The target is a superoxide dismutase family protein from Streptomyces.

Target sequence: MAGMSDKAMGDPSATPAYKMSGATVVKGTFTVLDTRPPGMDDVKGNAWLAQGPEGTTVTVSLTGLKPGHVYMAHLHAQHCSDGNGGSHFQFDKGGAAKPPNEIHLMFTADKSGMGMTTVTNSRKTGKDALAVVVHPNEAQDNRIACADFDF

Starting minibinder sequence: GGSDEEEDRLWEEFLRLNAELSRIVLDARARGDPDSPRLRRIKRRMRRFLARYLRETGDEQLHRQMVFYVEIVLR

A model of the two together, with the target as the first chain:
Amino acid sequence: MAGMSDKAMGDPSATPAYKMSGATVVKGTFTVLDTRPPGMDDVKGNAWLAQGPEGTTVTVSLTGLKPGHVYMAHLHAQHCSDGNGGSHFQFDKGGAAKPPNEIHLMFTADKSGMGMTTVTNSRKTGKDALAVVVHPNEAQDNRIACADFDF
Amino acid sequence: GGSDEEEDRLWEEFLRLNAELSRIVLDARARGDPDSPRLRRIKRRMRRFLARYLRETGDEQLHRQMVFYVEIVLR
Repeated sequence: MAGMSDKAMGDPSATPAYKMSGATVVKGTFTVLDTRPPGMDDVKGNAWLAQGPEGTTVTVSLTGLKPGHVYMAHLHAQHCSDGNGGSHFQFDKGGAAKPPNEIHLMFTADKSGMGMTTVTNSRKTGKDALAVVVHPNEAQDNRIACADFDF
Repeated sequence: GGSDEEEDRLWEEFLRLNAELSRIVLDARARGDPDSPRLRRIKRRMRRFLARYLRETGDEQLHRQMVFYVEIVLR
């Protein structure tokens, strides 16, 4: 499947989810979480999840990040209000805690503190991937922000 | 099983090494020292890890993803 090439954790130049024709697209807006590191009160942004015949495409776009730092995002199985998104969404529950069984995104914030990336997966999440959570790459328990998808 | 647990441990090791790489890259940029010994050492550790990962798991697709991710950190 085309989405499972050498860019499974994201490509900032890929066609973003909100531009996918023929797909059903849902959106979520990031709000900061109480587990965020100090100095990250102004993080904000959006996530999009598109599903169609070719599978799932997810885009995250955030501002207020620390320039040059690396962040991860994951699809989560709970709403943001439920344990800050709870556990990662898995296509096969109880399976591998990495792609392609989970959807992971990884990206670097630019000099202005903006970060964006897009990832694809050949499988459809349905309505079971309820949220997206962002954290620093080096501090995975410091969940910065979460976005509920508006199914 | 045990193979899934080993791959999860290797994935976690990748994430730790890449986080350390990113911190060292940021430090090197802040100092204007793109040739720092710390940066050379962490790059070497990552190269050895990636080779080991491919050798031990045979997972060419995830290996390519790891390489791509390291390239993002090094940009």

All structures and outcomes here are computed predictions, and none has been checked by experiment.

## Variant 1: V73M

V73M lengthens a side chain on binder helix 3 that rests against target V70. Predicted affinity is essentially unchanged, so the starting sequence remains the working design. Methionine meets the same valine, and its extra reach appears to add nothing.

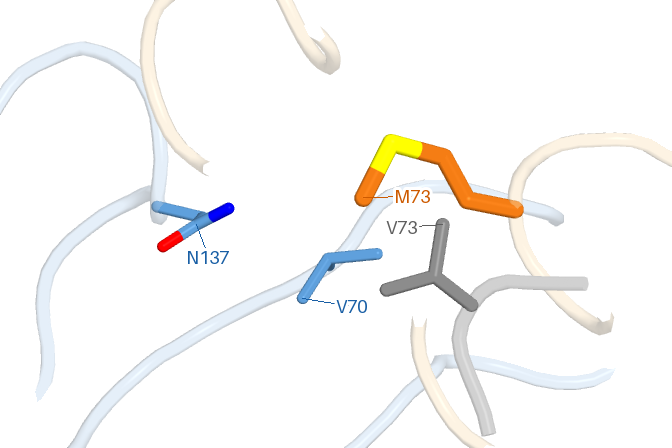
V73M beside target V70 and N137, with the old side chain in gray, the new one in orange and target residues in blue. These views use one predicted model apiece and draw its polar contacts as dashes; the text goes by what most predictions agree on, which may be fewer bonds.

## Variant 2: V73I

V73I offers target V70 a side chain that is branched like valine but one carbon larger. The calculation shows no clear preference, and valine stays. Isoleucine only grazes target V70 and N137, suggesting that close packing here matters little.

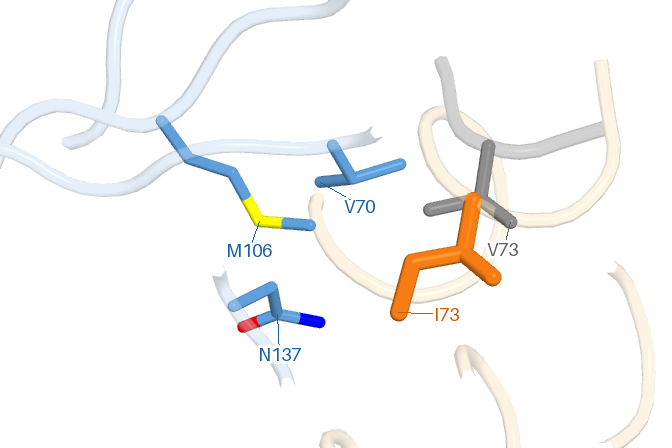
V73I with target V70, M106 and N137.

## Variant 3: Q61R

Q61R puts a positive charge on helix 3, where glutamine lightly brushes target M4 and S5. Predicted affinity holds level, and the replacement is not kept. Arginine makes only marginal contact with target M4, so one loosely engaged residue seems to replace another.

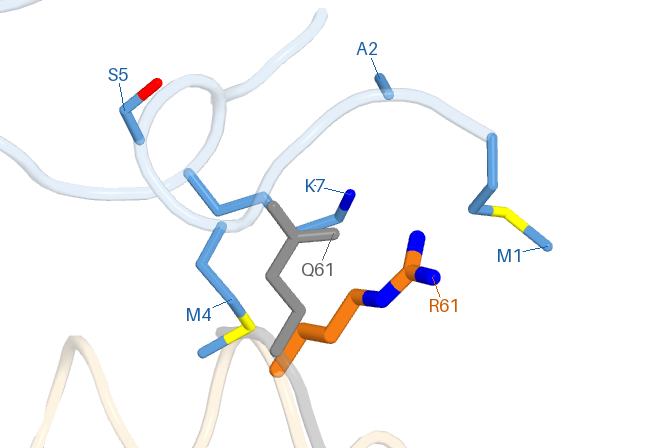
Q61R near target M4, S5 and K7.

## Variant 4: Q61D, Q65R and F68R

Q61D, Q65R and F68R all alter helix 3. Beforehand, binder Q65 lies against target A8, while Q61 skims target M4 and S5, and F68 skims target G10. The combination is neither favored nor disfavored, and the working design stands.

In a shifted pose, D61 has no stable partner. R65 hydrogen-bonds to the target A8 backbone and contacts target A8, M9 and P99, while R68 also meets M9. Binder I72 gains target M106, but binder W11 and Y69 lose M9, so gains and losses may cancel.

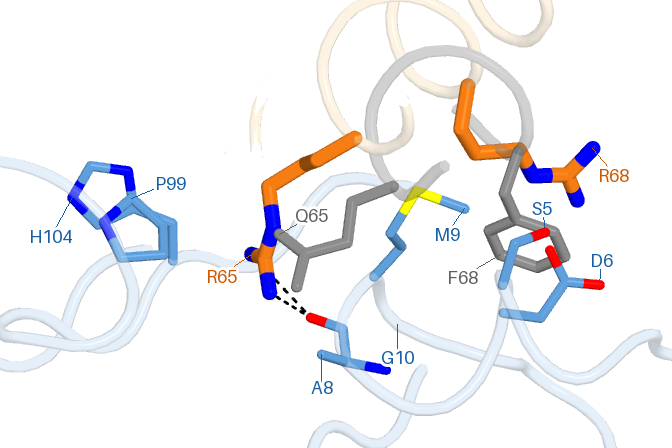
Q65R and F68R with target A8, M9, G10 and P99.

## Variant 5: Q61E

Q61E gives the glutamine at the edge of target M4 and S5 a negative charge with little change in shape. Predicted affinity rises, and this becomes the working design.

Glutamate hydrogen-bonds to target S5 and sits against S5 and K7. Elsewhere, binder R29 gains a hydrogen bond to the target G68 backbone. An acid plausibly suits the nearby lysine. The aspartate of variant 4 may have been too short, though its companion replacements cloud that comparison.

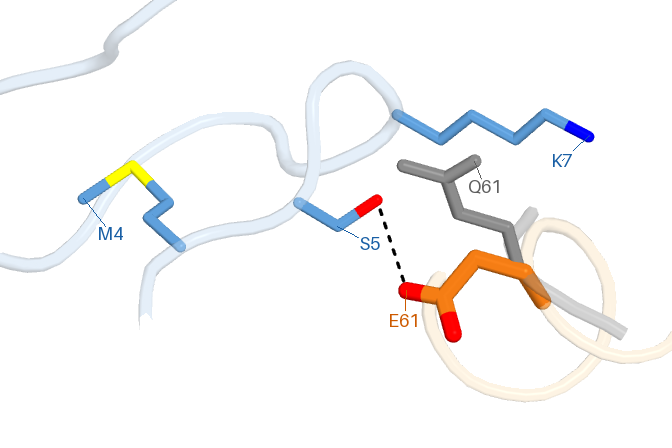
Q61E with target M4, S5 and K7.

## Variant 6: A19R

A19R puts a long, charged side chain on helix 1, where alanine nestles against target E138. The calculation strongly disfavors it, and alanine is retained.

Despite the opposite charges, arginine forms no salt bridge and merely brushes target N137, E138 and Q140. Binder S22 gains a hydrogen bond to target N137, but binder L15 loses target M72, and binder E61 and Q65 lose target K7. Arginine is probably too bulky for this close approach.

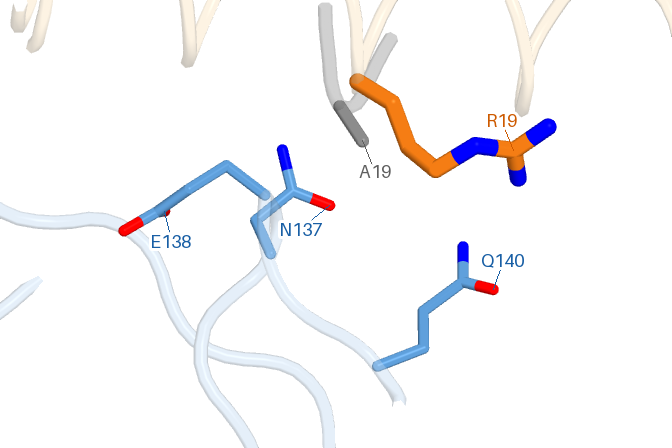
A19R facing target N137, E138 and Q140.

## Variant 7: E7D, A19G and D59Y

E7D shortens the binder acid that forms a salt bridge with target K98, A19G removes the methyl against target E138, and D59Y replaces the loop acid paired with target K7. Predicted affinity falls sharply, and none is carried forward.

Both salt bridges disappear, although Y59 still lies against target K7, and G19 hardly reaches the target. The binder moves and its E61 leaves target S5 and K7. New contacts, including a bridge from binder D8 to target K98, evidently fail to compensate. No single replacement can be blamed.

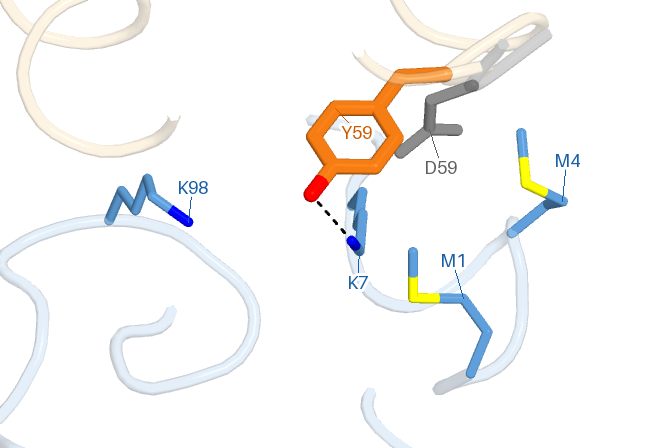
D59Y near target M4, K7 and K98, with the old binder laid onto the new pose.

## Variant 8: L15Y

L15Y enlarges a helix 1 residue whose side chain contacts target M72 and whose backbone hydrogen-bonds to target Q140. It is predicted to destabilize the complex greatly, so leucine stays.

Tyrosine instead meets target H104 and hydrogen-bonds to it. The pose changes, separating binder D59 from target K7 and binder E61 from target S5. Accommodating the ring seems to pull distant contacts out of register.

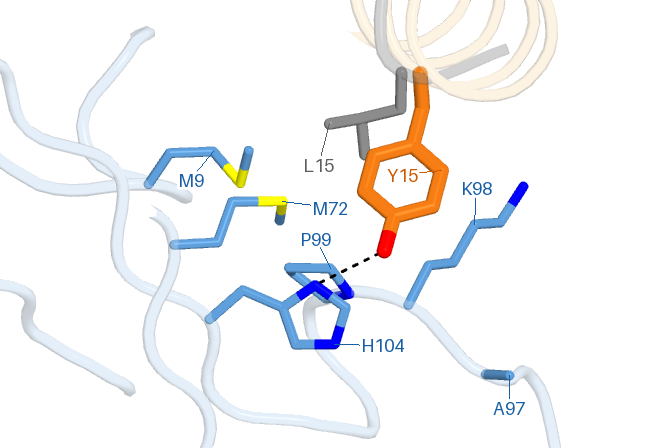
L15Y with target M9, M72 and H104, the old binder superimposed on the new pose.

## Variant 9: E7F

E7F swaps the binder glutamate paired with target K98 for an uncharged ring. Predicted affinity decreases, and the replacement is dropped. Phenylalanine scarcely contacts the lysine, and binder R29 loses its hydrogen bond to target G68. The missing salt bridge is the likeliest cause.

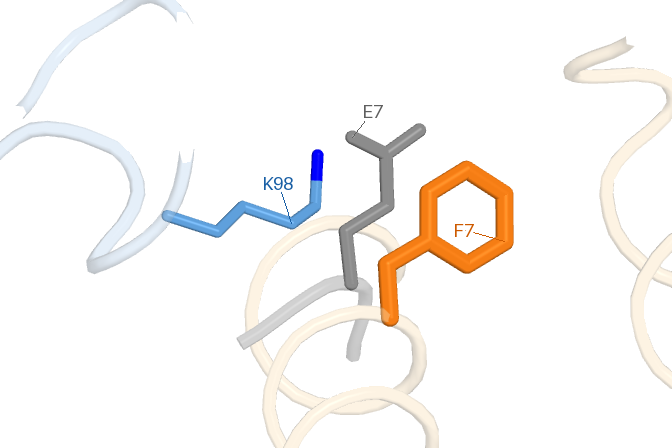
E7F beside target K98.

## Variant 10: A19G, L26V and D59E

A19G and L26V trim helix 1 residues that both contact target E138, with L26 also reaching target H69. D59E lengthens the acid bridging to target K7. Predicted affinity is much lower, and the working design is unchanged.

In the altered pose, G19 grazes target V70 and N137, V26 meets target G68, and E59 trades its bridge for faint contact with target K98. Binder R23, R29 and E61 lose hydrogen bonds. As in variant 7, binder positions 19 and 59 change together, so their effects cannot be separated.

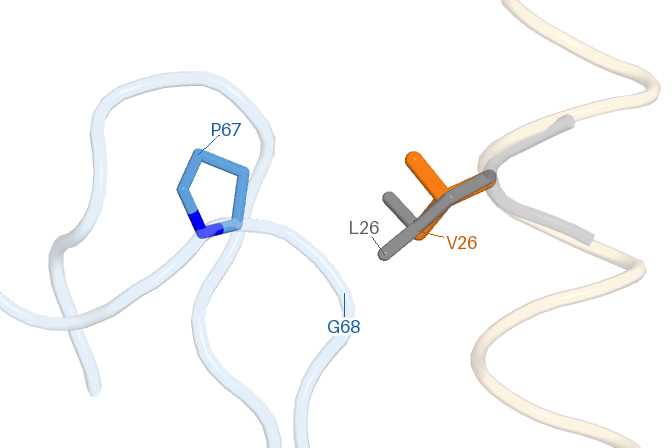
L26V with target P67 and G68, the old binder overlaid on the new pose.

## Variant 11: L15P

L15P places proline in helix 1, where leucine engages target M72 and, through its backbone, target Q140. This variant is heavily disfavored by the calculation and is set aside. No reliable pose emerges, so its contacts are unknown. Proline lacks the amide hydrogen that a helix uses and may distort this one.

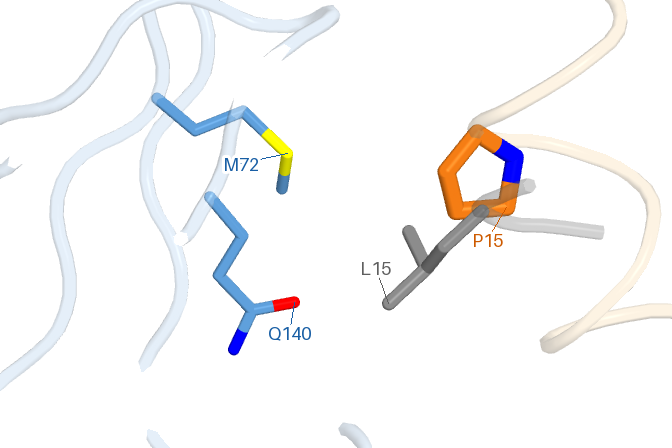
L15P with target M72 and Q140.

## Variant 12: I72K

I72K adds a charge on helix 3, where isoleucine lightly touches target V70 and T108. Predicted affinity falls, and isoleucine remains.

Lysine finds no lasting partner, and the binder repositions. Its F14 gains target M9 and M106, but its R23 loses target E138 and its L26 loses target H69. A charge may be poorly suited to this largely nonpolar patch.

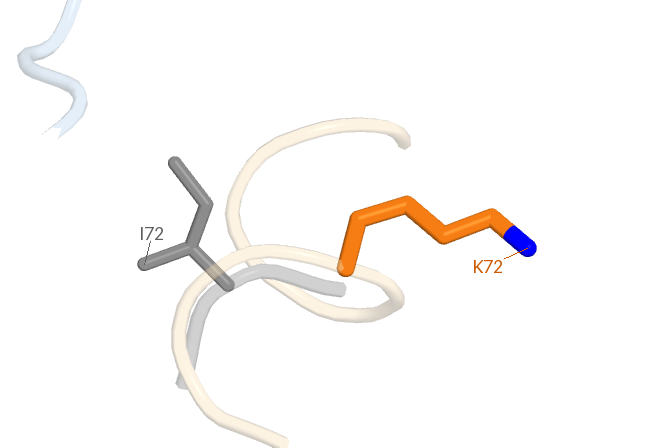
I72K with the old binder laid onto the new pose and no target residue close enough to draw.

## Variant 13: E61K

E61K reverses the charge of the binder residue that hydrogen-bonds to target S5 and lies against target K7. The change is predicted to destabilize the complex, so glutamate is kept.

Lysine only skims S5, and binder D59 and L62 both lose target K7, consistent with repulsion between the lysines. Arginine was no worse than glutamine here, however, so losing glutamate's contribution may be the main cost.

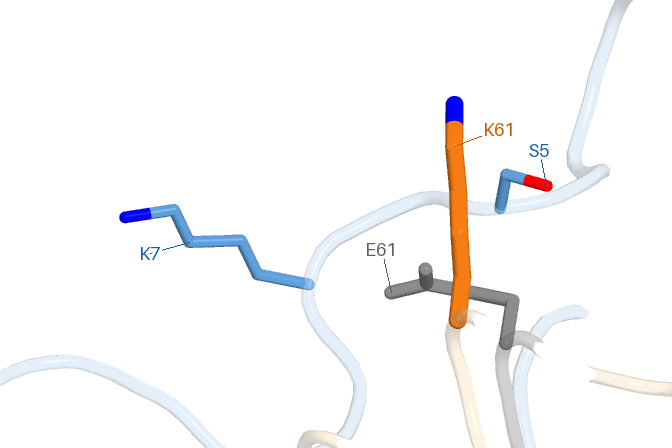
E61K beside target S5 and K7.

## Variant 14: E61H, Q65Y and V73I

E61H replaces the acid at target S5 and K7, Q65Y the glutamine against target K7 and A8, and V73I the valine on target V70. Predicted affinity decreases steeply, and all are discarded.

H61 has no stable contact, Y65 lies on target A8 and M9, and I73 meets target V70 and M106. Binder R29 and Y69 lose hydrogen bonds to the target backbone, while binder N18 gains one to target N137. Since V73I was neutral in the starting design, suspicion falls on the other two replacements.

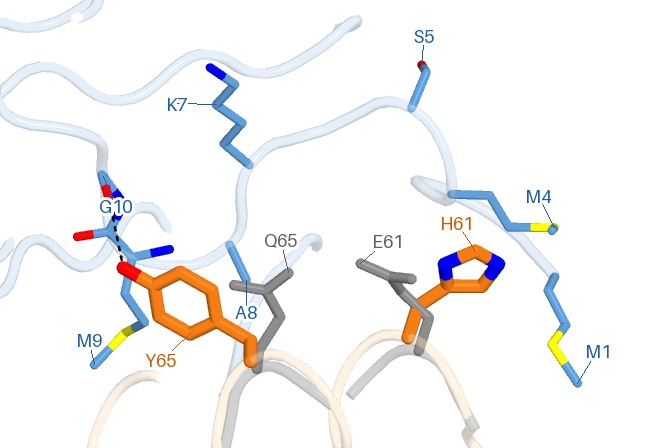
Q65Y and E61H with target S5, K7, A8 and M9.

## Variant 15: A30E, F49L and Y69F

A30E on helix 1 and F49L on helix 2 change residues with no regular target contact. Y69F removes the hydroxyl from a helix 3 tyrosine that hydrogen-bonds to the backbone of target M9 and G10 and rests on target M9 and M106. Predicted affinity increases, and all three enter the working design.

E30 and L49 stay off the interface, while F69 settles against target V70, M106 and F107 in a new pose. Binder E7 and D8 form salt bridges with target K7 and K98, respectively, and binder F14 meets target M9. Binder D59 loses its bridge and E61 its hydrogen bond. Phenylalanine may suit the nonpolar strand surface, but its effect is not isolated.

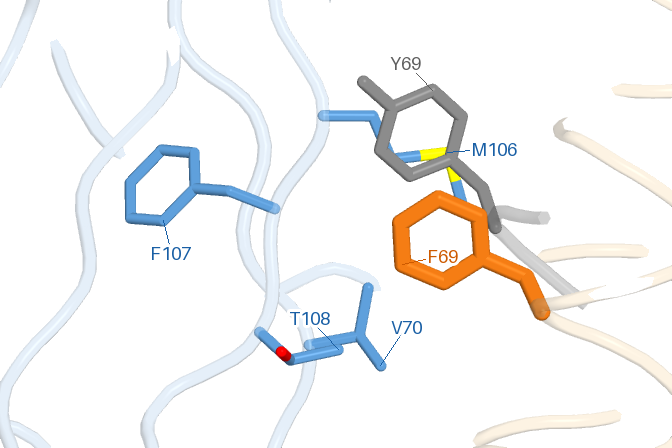
Y69F with target V70, M106, F107 and T108, the old binder superimposed on the new pose.

## Variant 16: E6D

E6D shortens a helix 1 acid that has no persistent contact with the target. The calculation favors it, and it joins the working design.

Aspartate has no target partner either, yet the pose moves again. Binder D8 now lies against target A96 and A97 and hydrogen-bonds to the A97 backbone. The salt bridges and F14 contact gained in variant 15 are lost, while binder E7, D59 and E61 return to their earlier partners. Contacts at the replaced position do not explain the gain.

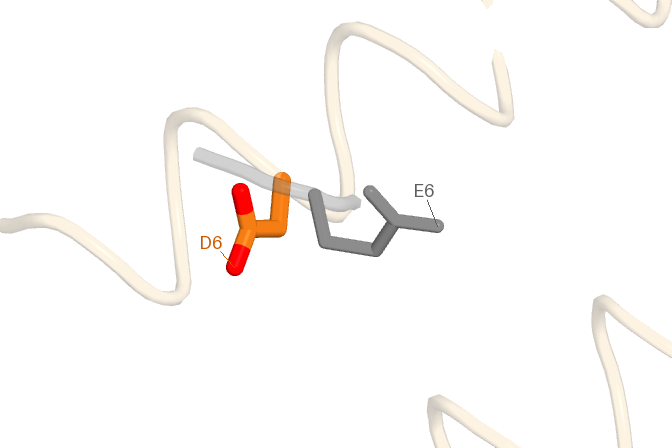
E6D with the old binder overlaid on the new pose and no target residue near enough to show.

## The resulting design

The best design overall carries E6D, A30E, F49L, Q61E and Y69F. Its predicted affinity is much higher than that of the starting design, and its interface is modelled with confidence.

Final sequence: GGSDEDEDRLWEEFLRLNAELSRIVLDARERGDPDSPRLRRIKRRMRRLLARYLRETGDEELHRQMVFFVEIVLR

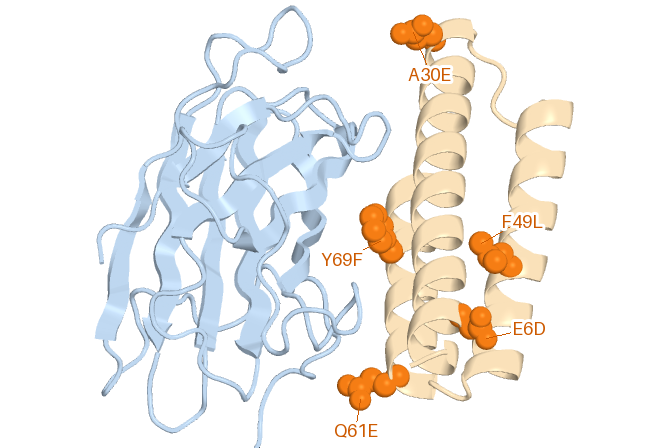
The final complex, with the target in pale blue, the binder in pale orange and side chains that differ from the start as orange spheres.

## What the predictions favor

The predictions favor a nonpolar center built from binder helices 1 and 3. Binder W11 covers target M9, K98, P99 and H104, and binder L15 meets target M72. Binder F68, F69 and I72 gather on target M106, with F69 also reaching target M9, M72 and N137. Binder position 73, by target V70, accepts valine, isoleucine or methionine.

Around this center, acids are favored near the target's lysines: binder E7 at target K98, D59 at target K7, and E61 at target S5 and K7. The small binder A19 sits close to target E138. Binder D8, S22, R23 and R29 supply hydrogen bonds to target A97, N137, E138 and G68, respectively, although these positions, like W11, were never varied.

The calculation disfavors arginine at binder position 19, tyrosine or proline at 15, phenylalanine at 7, and lysine at 61 or 72. Several of these also cost contacts far from the replaced residue, so a new local contact is best weighed against the whole predicted interface.